User: The target is a Cupin 2 conserved barrel domain protein from Paraburkholderia atlantica: MSNLTHDARATVIKVRPEREMATMQRLPYFVGISARTAGTTSLSMYMVVVPPGGHAEPHYHADYETAIYMLEGRIETRYGPGLRESVITGPGDFLFIPPGVPHQPFNLDANAAARAIVARNQANEHERVVPYDPSVDA

The starting nanobody, numbered sequentially, is: QVQLQESGGGLVQPGGSLRLSCAASGSTSSIFIMGWYRQVPGKERELVATILSSGRTYFADSARGRFTISRGNAKNTVYLQMNNLKPEDTAVYYCWSLSYSGGITQTWGQGTQVTVSS

Here is the predicted structure of the unmutated complex.
């Protein structure tokens, strides 16, 4: 097959994650859909696990959108300048985070892990984050 | 079906060291993270340190620089080396794991007491 392109012979692909991948935010991720696993050009989707009482570091994404669907547990996402706003999501909730909005998720349960599906309009599974210091907007 | 057994707790003087061990048994090949939590009576459990199956580690601020976490050669044992212990490190220490096999299963150990006497 000489001259093969993704668009010309797209097919249905099932992906089962085999192992976790740690991100710069120090949370385990299980990659589902990405350029590497499914040949995508515009999106990625993975499952994130937040250990009991755990949190990510404050951060934002300069140029892509983040959609989140909560599978299990309860997460407080602090967001905006100074991380002064918050929203709590639980199973069945959707959360949208625009590019450029600083945020930091916290697992509110000291005894149980939380997990969510994360989708982004970027095909690369390796998350690009910009660290955010909330004191700069105090 | 993962079971966790802690050992190595005890009484130690301030400035001393202890090494906690956690042996995992059962369906251990699906474990993707193990770690240690601690709980002071009347307070919520708090994360101390974790280690991913890849070997990457994380430490809470209170433990960073004083504690290390590692795996044994058998892969099913995780150690917490605690150095320069302080009275505020007194707590019950719990081993903890998460396993992935289509879903997430969490397991807690029974706990081991660490007491740092002043």
């Amino acid at each position: 097959m000489s001259n093969l392109t993704h668009d010309a012979r797209a097919t249905v692909i099932k992906v089962r994650p085999e192992r976790e991948m740690a991100t710069m935010q120090r949370l385990p991720y299980f990659v589902g859909i990405s350029a590497r696993t499914a040949g995508t050009t515009s999106l990625s989707m993975y499952m994130v696990v937040v250990p009991p009482g755990g949190h990510a570091e404050p951060h934002y994404h300069a140029d892509y959108e983040t959609a989140i669907y909560m599978l299990e547990g309860r997460i407080e996402t602090r967001y905006g300048p100074g991380l002064r706003e918050s929203v709590i999501t639980g199973p069945g909730d959707f959360l949208f985070i625009p590019p450029g909005v600083p945020h930091q998720p916290f697992n509110l349960d000291a005894n149980a892990a939380a997990r969510a599906i994360v989708a982004r309009n970027q095909a690369n599974e390796h998350e690009r984050v910009v660290p955010y210091d909330p004191s700069v907007d105090a | 079906q993962v079971q966790l057994q802690e050992s190595g707790g005890g009484l130690v003087q301030p400035g001393g060291s202890l090494r906690l061990s956690c042996a995992a048994s059962g369906s251990t090949s699906s474990i993707f993270i193990m770690g240690w939590y601690r709980q002071v009576p009347g307070k919520e459990r708090e994360l101390v340190a974790t280690i991913l199956s890849s070997g990457r580690t994380y430490f809470a601020d209170s433990a960073r620089g004083r504690f290390t976490i590692s795996r044994g050669n058998a892969k099913n044992t995780v150690y917490l080396q605690m150095n320069n212990l302080k009275p505020e490190d007194t707590a019950v220490y719990y081993c903890w794991s998460l396993s992935y096999s289509g879903g997430i299963t969490q397991t807690w150990g029974q706990g081991t007491q660490v007491t740092v006497s002043s």

Model: All structures and effects on binding described here are computed predictions, not laboratory measurements.

User: What does S53E+Y58R+L98P do? Binder S53 hydrogen-bonds to target E20, while Y58 rests against target R26 and L98 against target A113.

Model: The candidate ranks lower. R58 gains hydrogen bonds and a salt bridge to target E57. E53 pairs with target R19 but sits near the like-charged E20, and P98 loses its contact. Those costs may outweigh the gains.

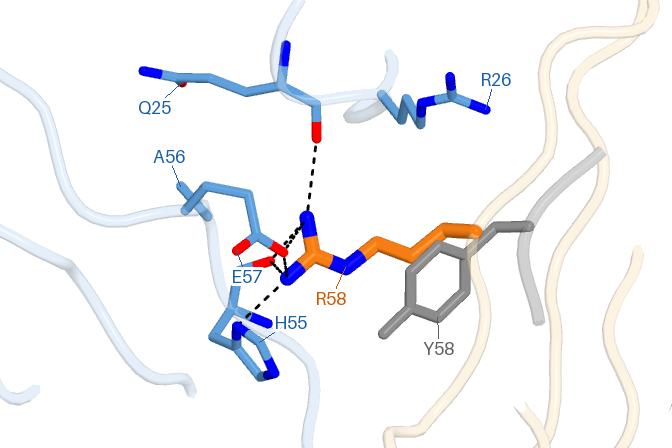
Y58R near target Q25, R26, H55 and E57, with the old side chain gray, the new one orange and target residues blue. These views use one predicted model apiece and draw its polar contacts as dashes; the description keeps to bonds found in a majority of the models.

User: And S54G+I104P? Binder S54 grazes target E20, and I104, in CDR3, lies against target M47, V49 and R115.

Model: Predicted binding is far weaker, with no reliable placement of the nanobody. Proline may distort CDR3, though the glycine could also contribute.

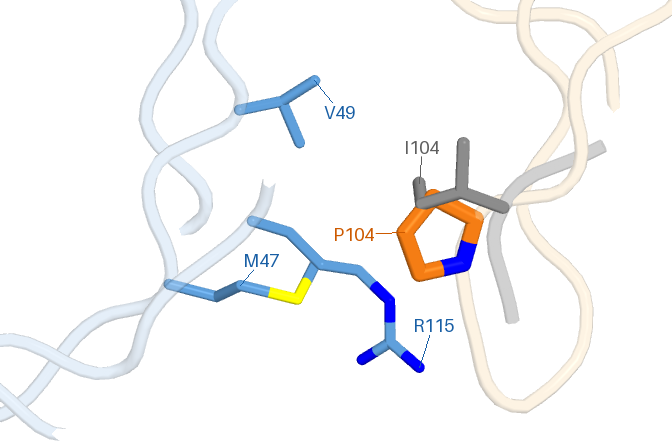
I104P beside target M47, V49 and R115.

User: What about Y58F+L98K+I104A? These positions touch target R26, A113 and the M47/V49/R115 patch, respectively.

Model: It ranks much lower, and the binding arrangement is uncertain. Shrinking I104 and adding a charge nearby plausibly spoils nonpolar packing.

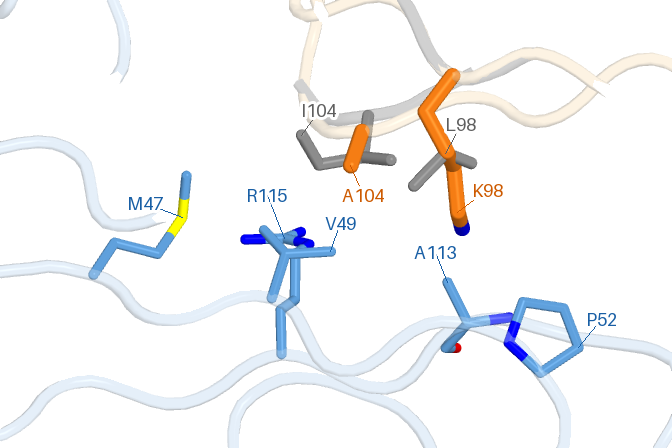
I104A+L98K overlaid on the earlier pose, near target M47, V49, A113 and R115.

User: How does Y58S+L98I+Y100L fare? Y58 and L98 meet target R26 and A113, and Y100 in CDR3 meets target F30 and M47.

Model: It is expected to be a weaker binder. L100 keeps both partners, but S58 and I98 make only glancing contact, and binder I104 loses target V49. Looser packing may be responsible.

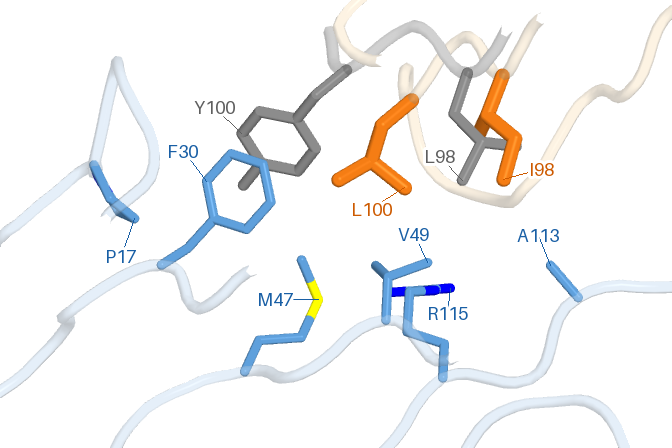
Y100L+L98I near target F30, M47, V49 and A113.

User: Next is I104Y+Q106F. I104 covers the target's M47 patch, and Q106 hydrogen-bonds to the backbone of target N111 and A113.

Model: The pair is computed to be very unfavorable, leaving no dependable pose. Phenylalanine cannot make those side-chain bonds, and two rings may crowd the site.

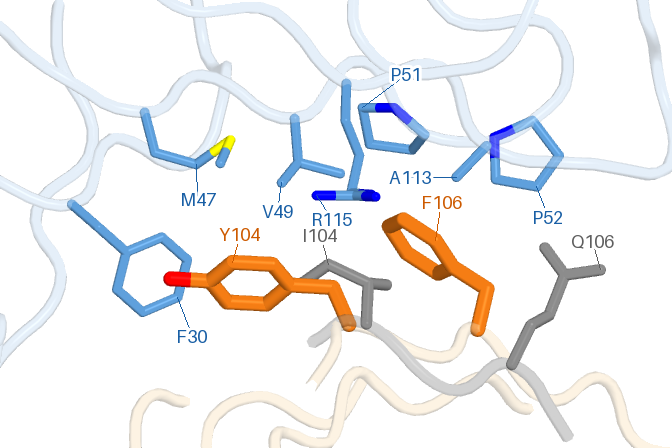
Q106F+I104Y near target M47, V49, A113 and R115.

User: What of R56T+Y100F? R56 in CDR2 only brushes target A22, T23 and M24, while Y100 contacts target F30 and M47.

Model: It ranks about the same, so the starting sequence remains the working design. F100 keeps its partners and adds target P17, but the pose shifts and binder Y37 loses its bond to target P52. Gains and losses may cancel.

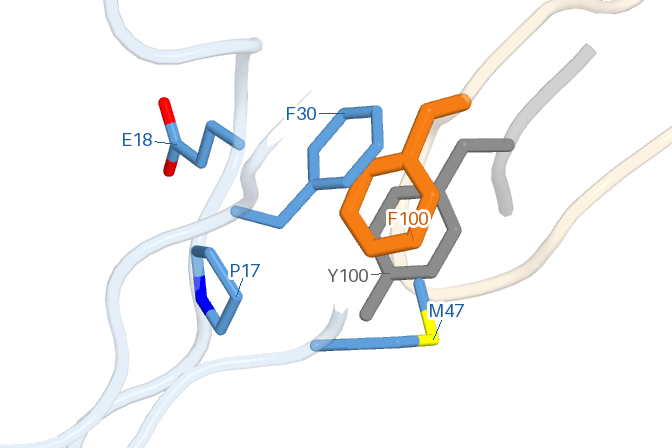
Y100F near target P17, F30 and M47.

User: And S53N+S54Y+F59Y, all in CDR2? S53 bonds to target E20, S54 skims it, and F59 has no lasting contact.

Model: Predicted binding is stronger, and this becomes the working design. N53 still bonds to target E20, Y54 lies against target R19 and hydrogen-bonds to it, and Y59 stays clear. The longer reach of Y54 may help, although its effect is not isolated.

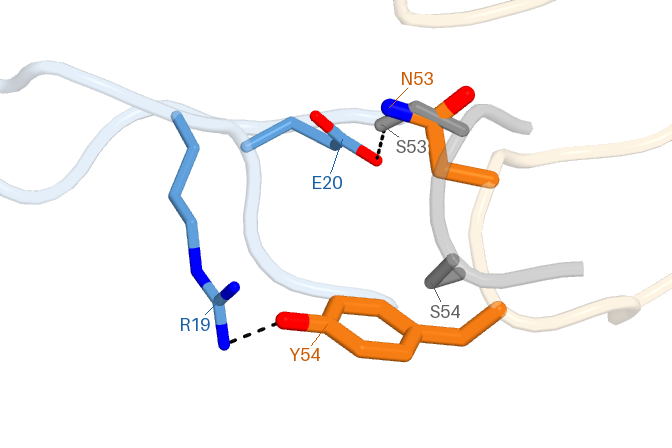
S54Y+S53N beside target R19 and E20.

User: What does R56V do alone? R56 now bonds to the backbone of target T23, close to the similarly charged target R26.

Model: It ranks lower. V56 merely rests on target A22. In this design, the backbone bond appears to be worth more than relief from repulsion.

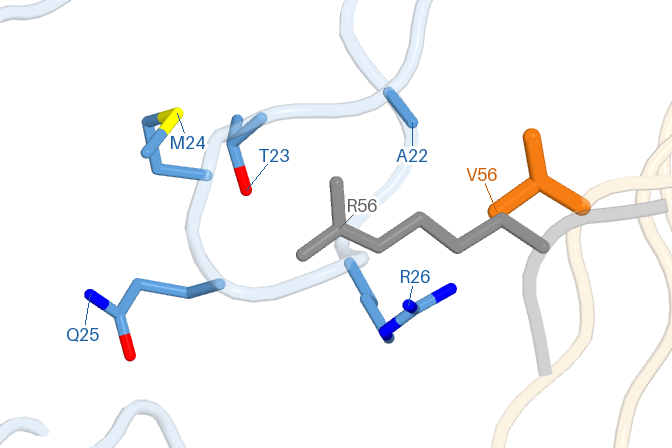
R56V near target A22, T23 and R26.

User: How about L52N? This CDR2 leucine sits against target A22 and P28.

Model: The mutation is computed to be favorable and joins the working design. N52 hydrogen-bonds to target E20, while binder Y54 gains a bond to that residue's backbone and settles against target M21 and A22. A small amide seems to suit this loop's exposed polar groups.

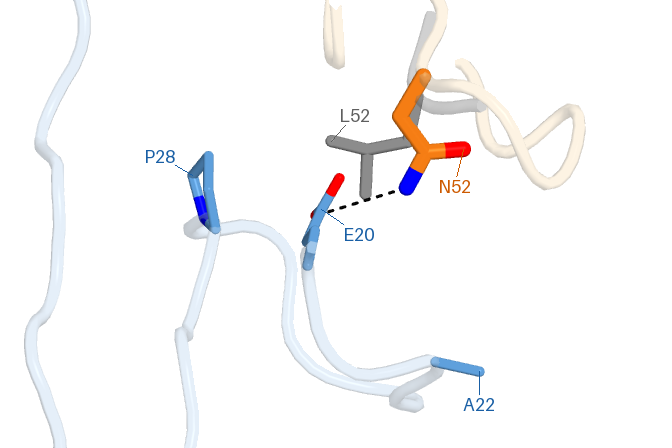
L52N near target E20, A22 and P28.

User: Consider M34I+R56V+I104Y. M34 makes no stable contact, R56 now touches target M24 and bonds to its backbone, and I104 covers the target's M47 patch.

Model: It ranks far lower, without a trustworthy pose. R56V was already costly, and I104Y again accompanies an uncertain complex, suggesting limited room there.

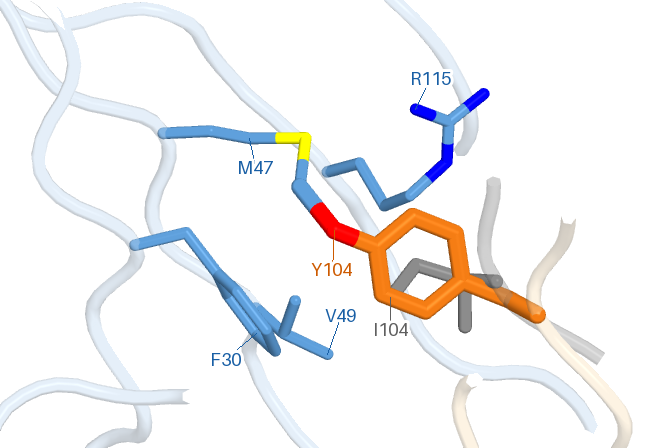
I104Y near target F30, M47, V49 and R115.

User: And F32L+Y58W+Y100F? F32 in CDR1 touches target E20, P28 and F30. Y58 touches target R26 and bonds to H55. Y100 now bonds to target P17's backbone and contacts P17, E18, F30 and M47.

Model: A much weaker binder is expected. L32 and F100 retain only target F30, and W58 only target R26. Thinner packing and lost hydrogen bonds probably add up.

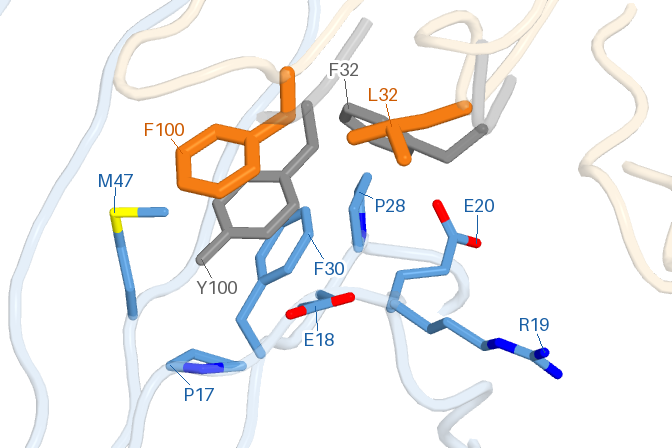
Y100F+F32L near target P17, E20, P28 and F30.

User: What about Y100R, replacing the tyrosine that spans target P17, E18, F30 and M47?

Model: Predicted binding is far weaker. R100 keeps the backbone bond to target P17 and touches E18 and F30, but loses packing with P17 and M47. The bond alone seems insufficient without a ring on this largely nonpolar surface.

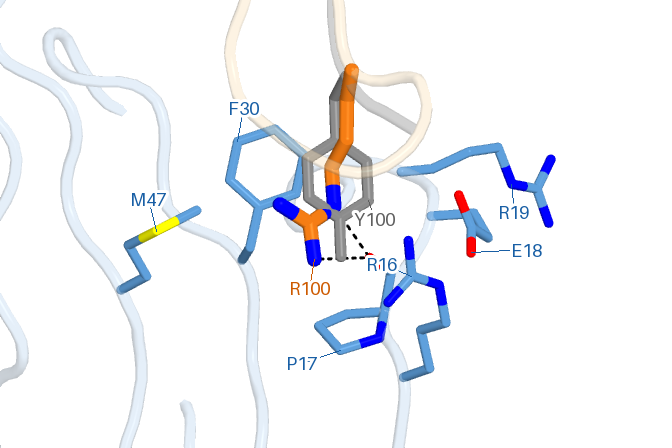
Y100R near target P17, E18, F30 and M47.

User: What happens with Y58P+G102R? Y58 contacts target R26 and H55, and G102 in CDR3 hardly reaches target R16.

Model: It ranks higher and becomes the working design. Neither new residue holds a steady contact, so the effect is presumably indirect. Binder N52 switches from target E20 to T23's backbone, N53 and Y54 gain bonds to target E20, and R56 extends along target M24 to R26. Proline may reshape CDR2, but the two mutations are not separated.

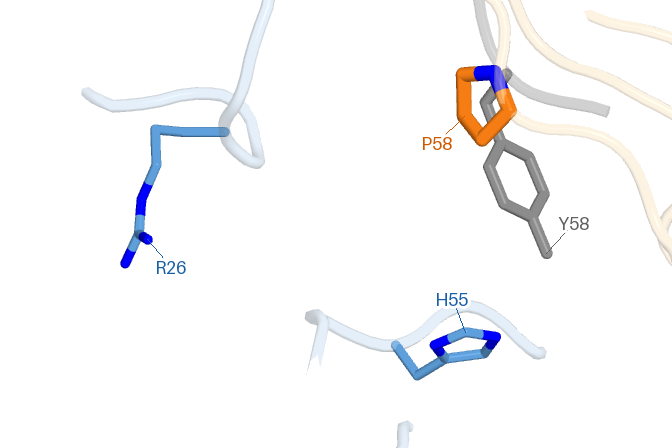
Y58P near target R26 and H55.

User: And N52L+R56S+Y100F? All three bond to target backbone: N52 at T23, R56 at Q25 and R26, and Y100 at P17.

Model: This is computed to be strongly unfavorable. L52 touches target P28, S56 loses contact, and F100 meets target F30 and M47. Those backbone bonds vanish, as do binder Y54's bonds to target E20, which likely explains the drop.

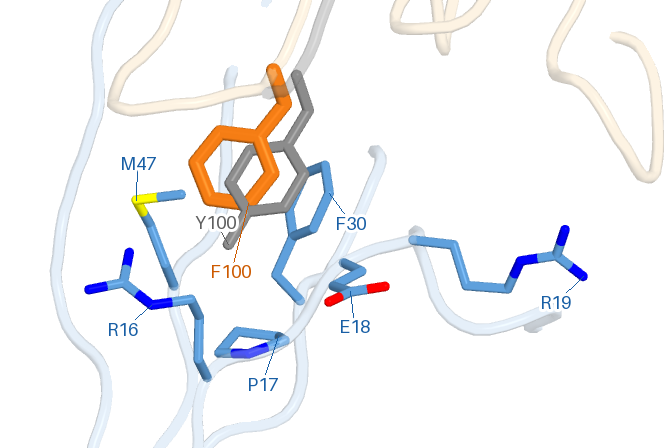
Y100F near target P17, F30 and M47.

User: How does I33V+N52T+Q106E compare? I33 in CDR1 grazes target P28 and P51. N52 bonds to the backbone of target T23, and Q106 to that of N111 and A113.

Model: It ranks much lower. V33 meets target P51, but T52 and E106 lose their bonds, the pose moves, and binder Y37 leaves target P52. Glutamate lacks glutamine's hydrogen-bond donor, which may release that anchor.

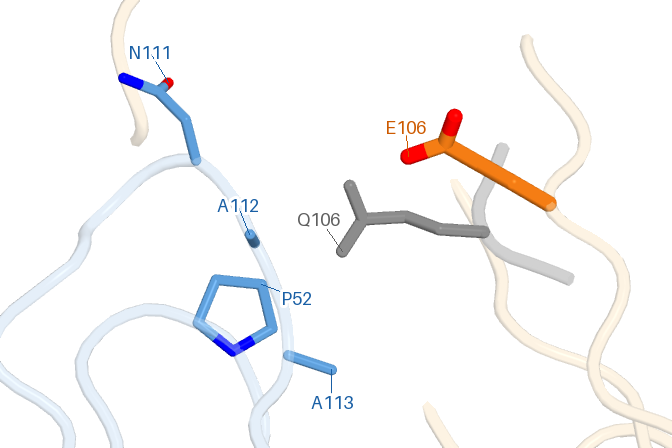
Q106E near target N111, A112 and A113.

User: What about Y54G+R56V+Y100F? Y54 engages target E20 to A22, R56 target M24 to R26, and Y100 target P17, E18 and F30.

Model: Predicted binding is much weaker, and no convincing pose emerges. Removing three sets of hydrogen-bonding groups probably frees the target loop.

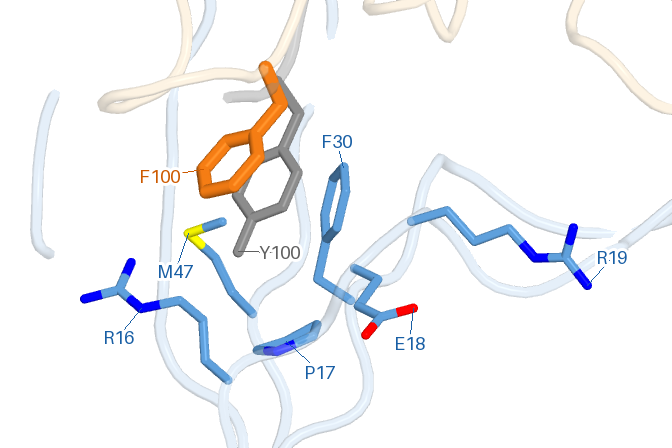
Y100F overlaid on the earlier pose, near target P17, E18 and F30.

User: And I33L+Y54G+Y59F? I33 brushes target P28 and P51, Y54 bonds twice to target E20 and covers M21 and A22, and Y59 has no steady partner.

Model: It ranks far lower. L33 changes little, and F59 gains target L27, P51, G54 and H55. Binder G54, however, scarcely reaches target A22, and N52 and N53 lose their bonds. This suggests Y54 supports its neighbors.

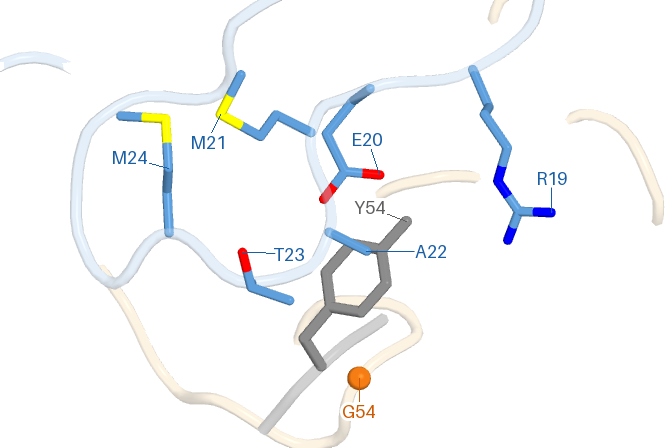
Y54G near target E20, M21 and A22.

User: Which design comes out best, and what does this target want?

Model: The best carries L52N+S53N+S54Y+Y58P+F59Y+G102R and ranks far above the start, with a confidently predicted interface: QVQLQESGGGLVQPGGSLRLSCAASGSTSSIFIMGWYRQVPGKERELVATINNYGRTPYADSARGRFTISRGNAKNTVYLQMNNLKPEDTAVYYCWSLSYSRGITQTWGQGTQVTVSS

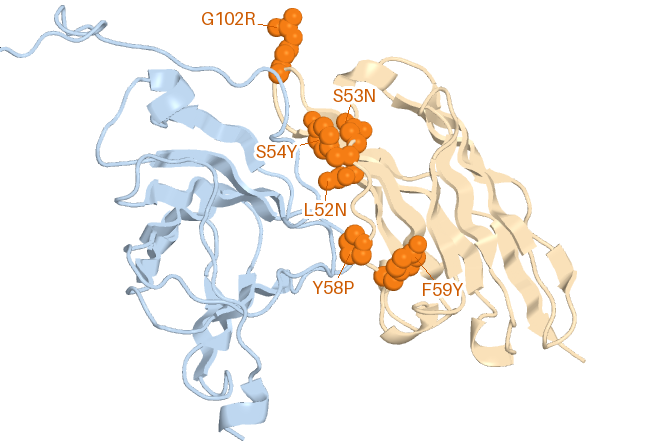
The final complex, target pale blue and binder pale orange, with changed side chains as orange spheres.

The predictions favor hydrogen-bonding CDR2 side chains along the target's E20 to R26 loop: small amides at binder 52 and 53, tyrosine at 54 and a long arginine at 56. Binder 58 need not touch the target.

Around target F30, M47 and V49, they favor keeping the binder's aromatic F32 and Y100 and branched I104, although 104 never changes alone. Binder Q106 supplies an amide for the backbone of target N111 and A113, flanked by nonpolar L98 and W108, while binder Y37 and W96 hold target P52.

They argue against arginine at binder 100, valine at 56 and a return to leucine at 52. Less certainly, since the evidence comes from combinations, they disfavor glycine at 54, a smaller or bulkier residue at 104, and losing the amide at 106.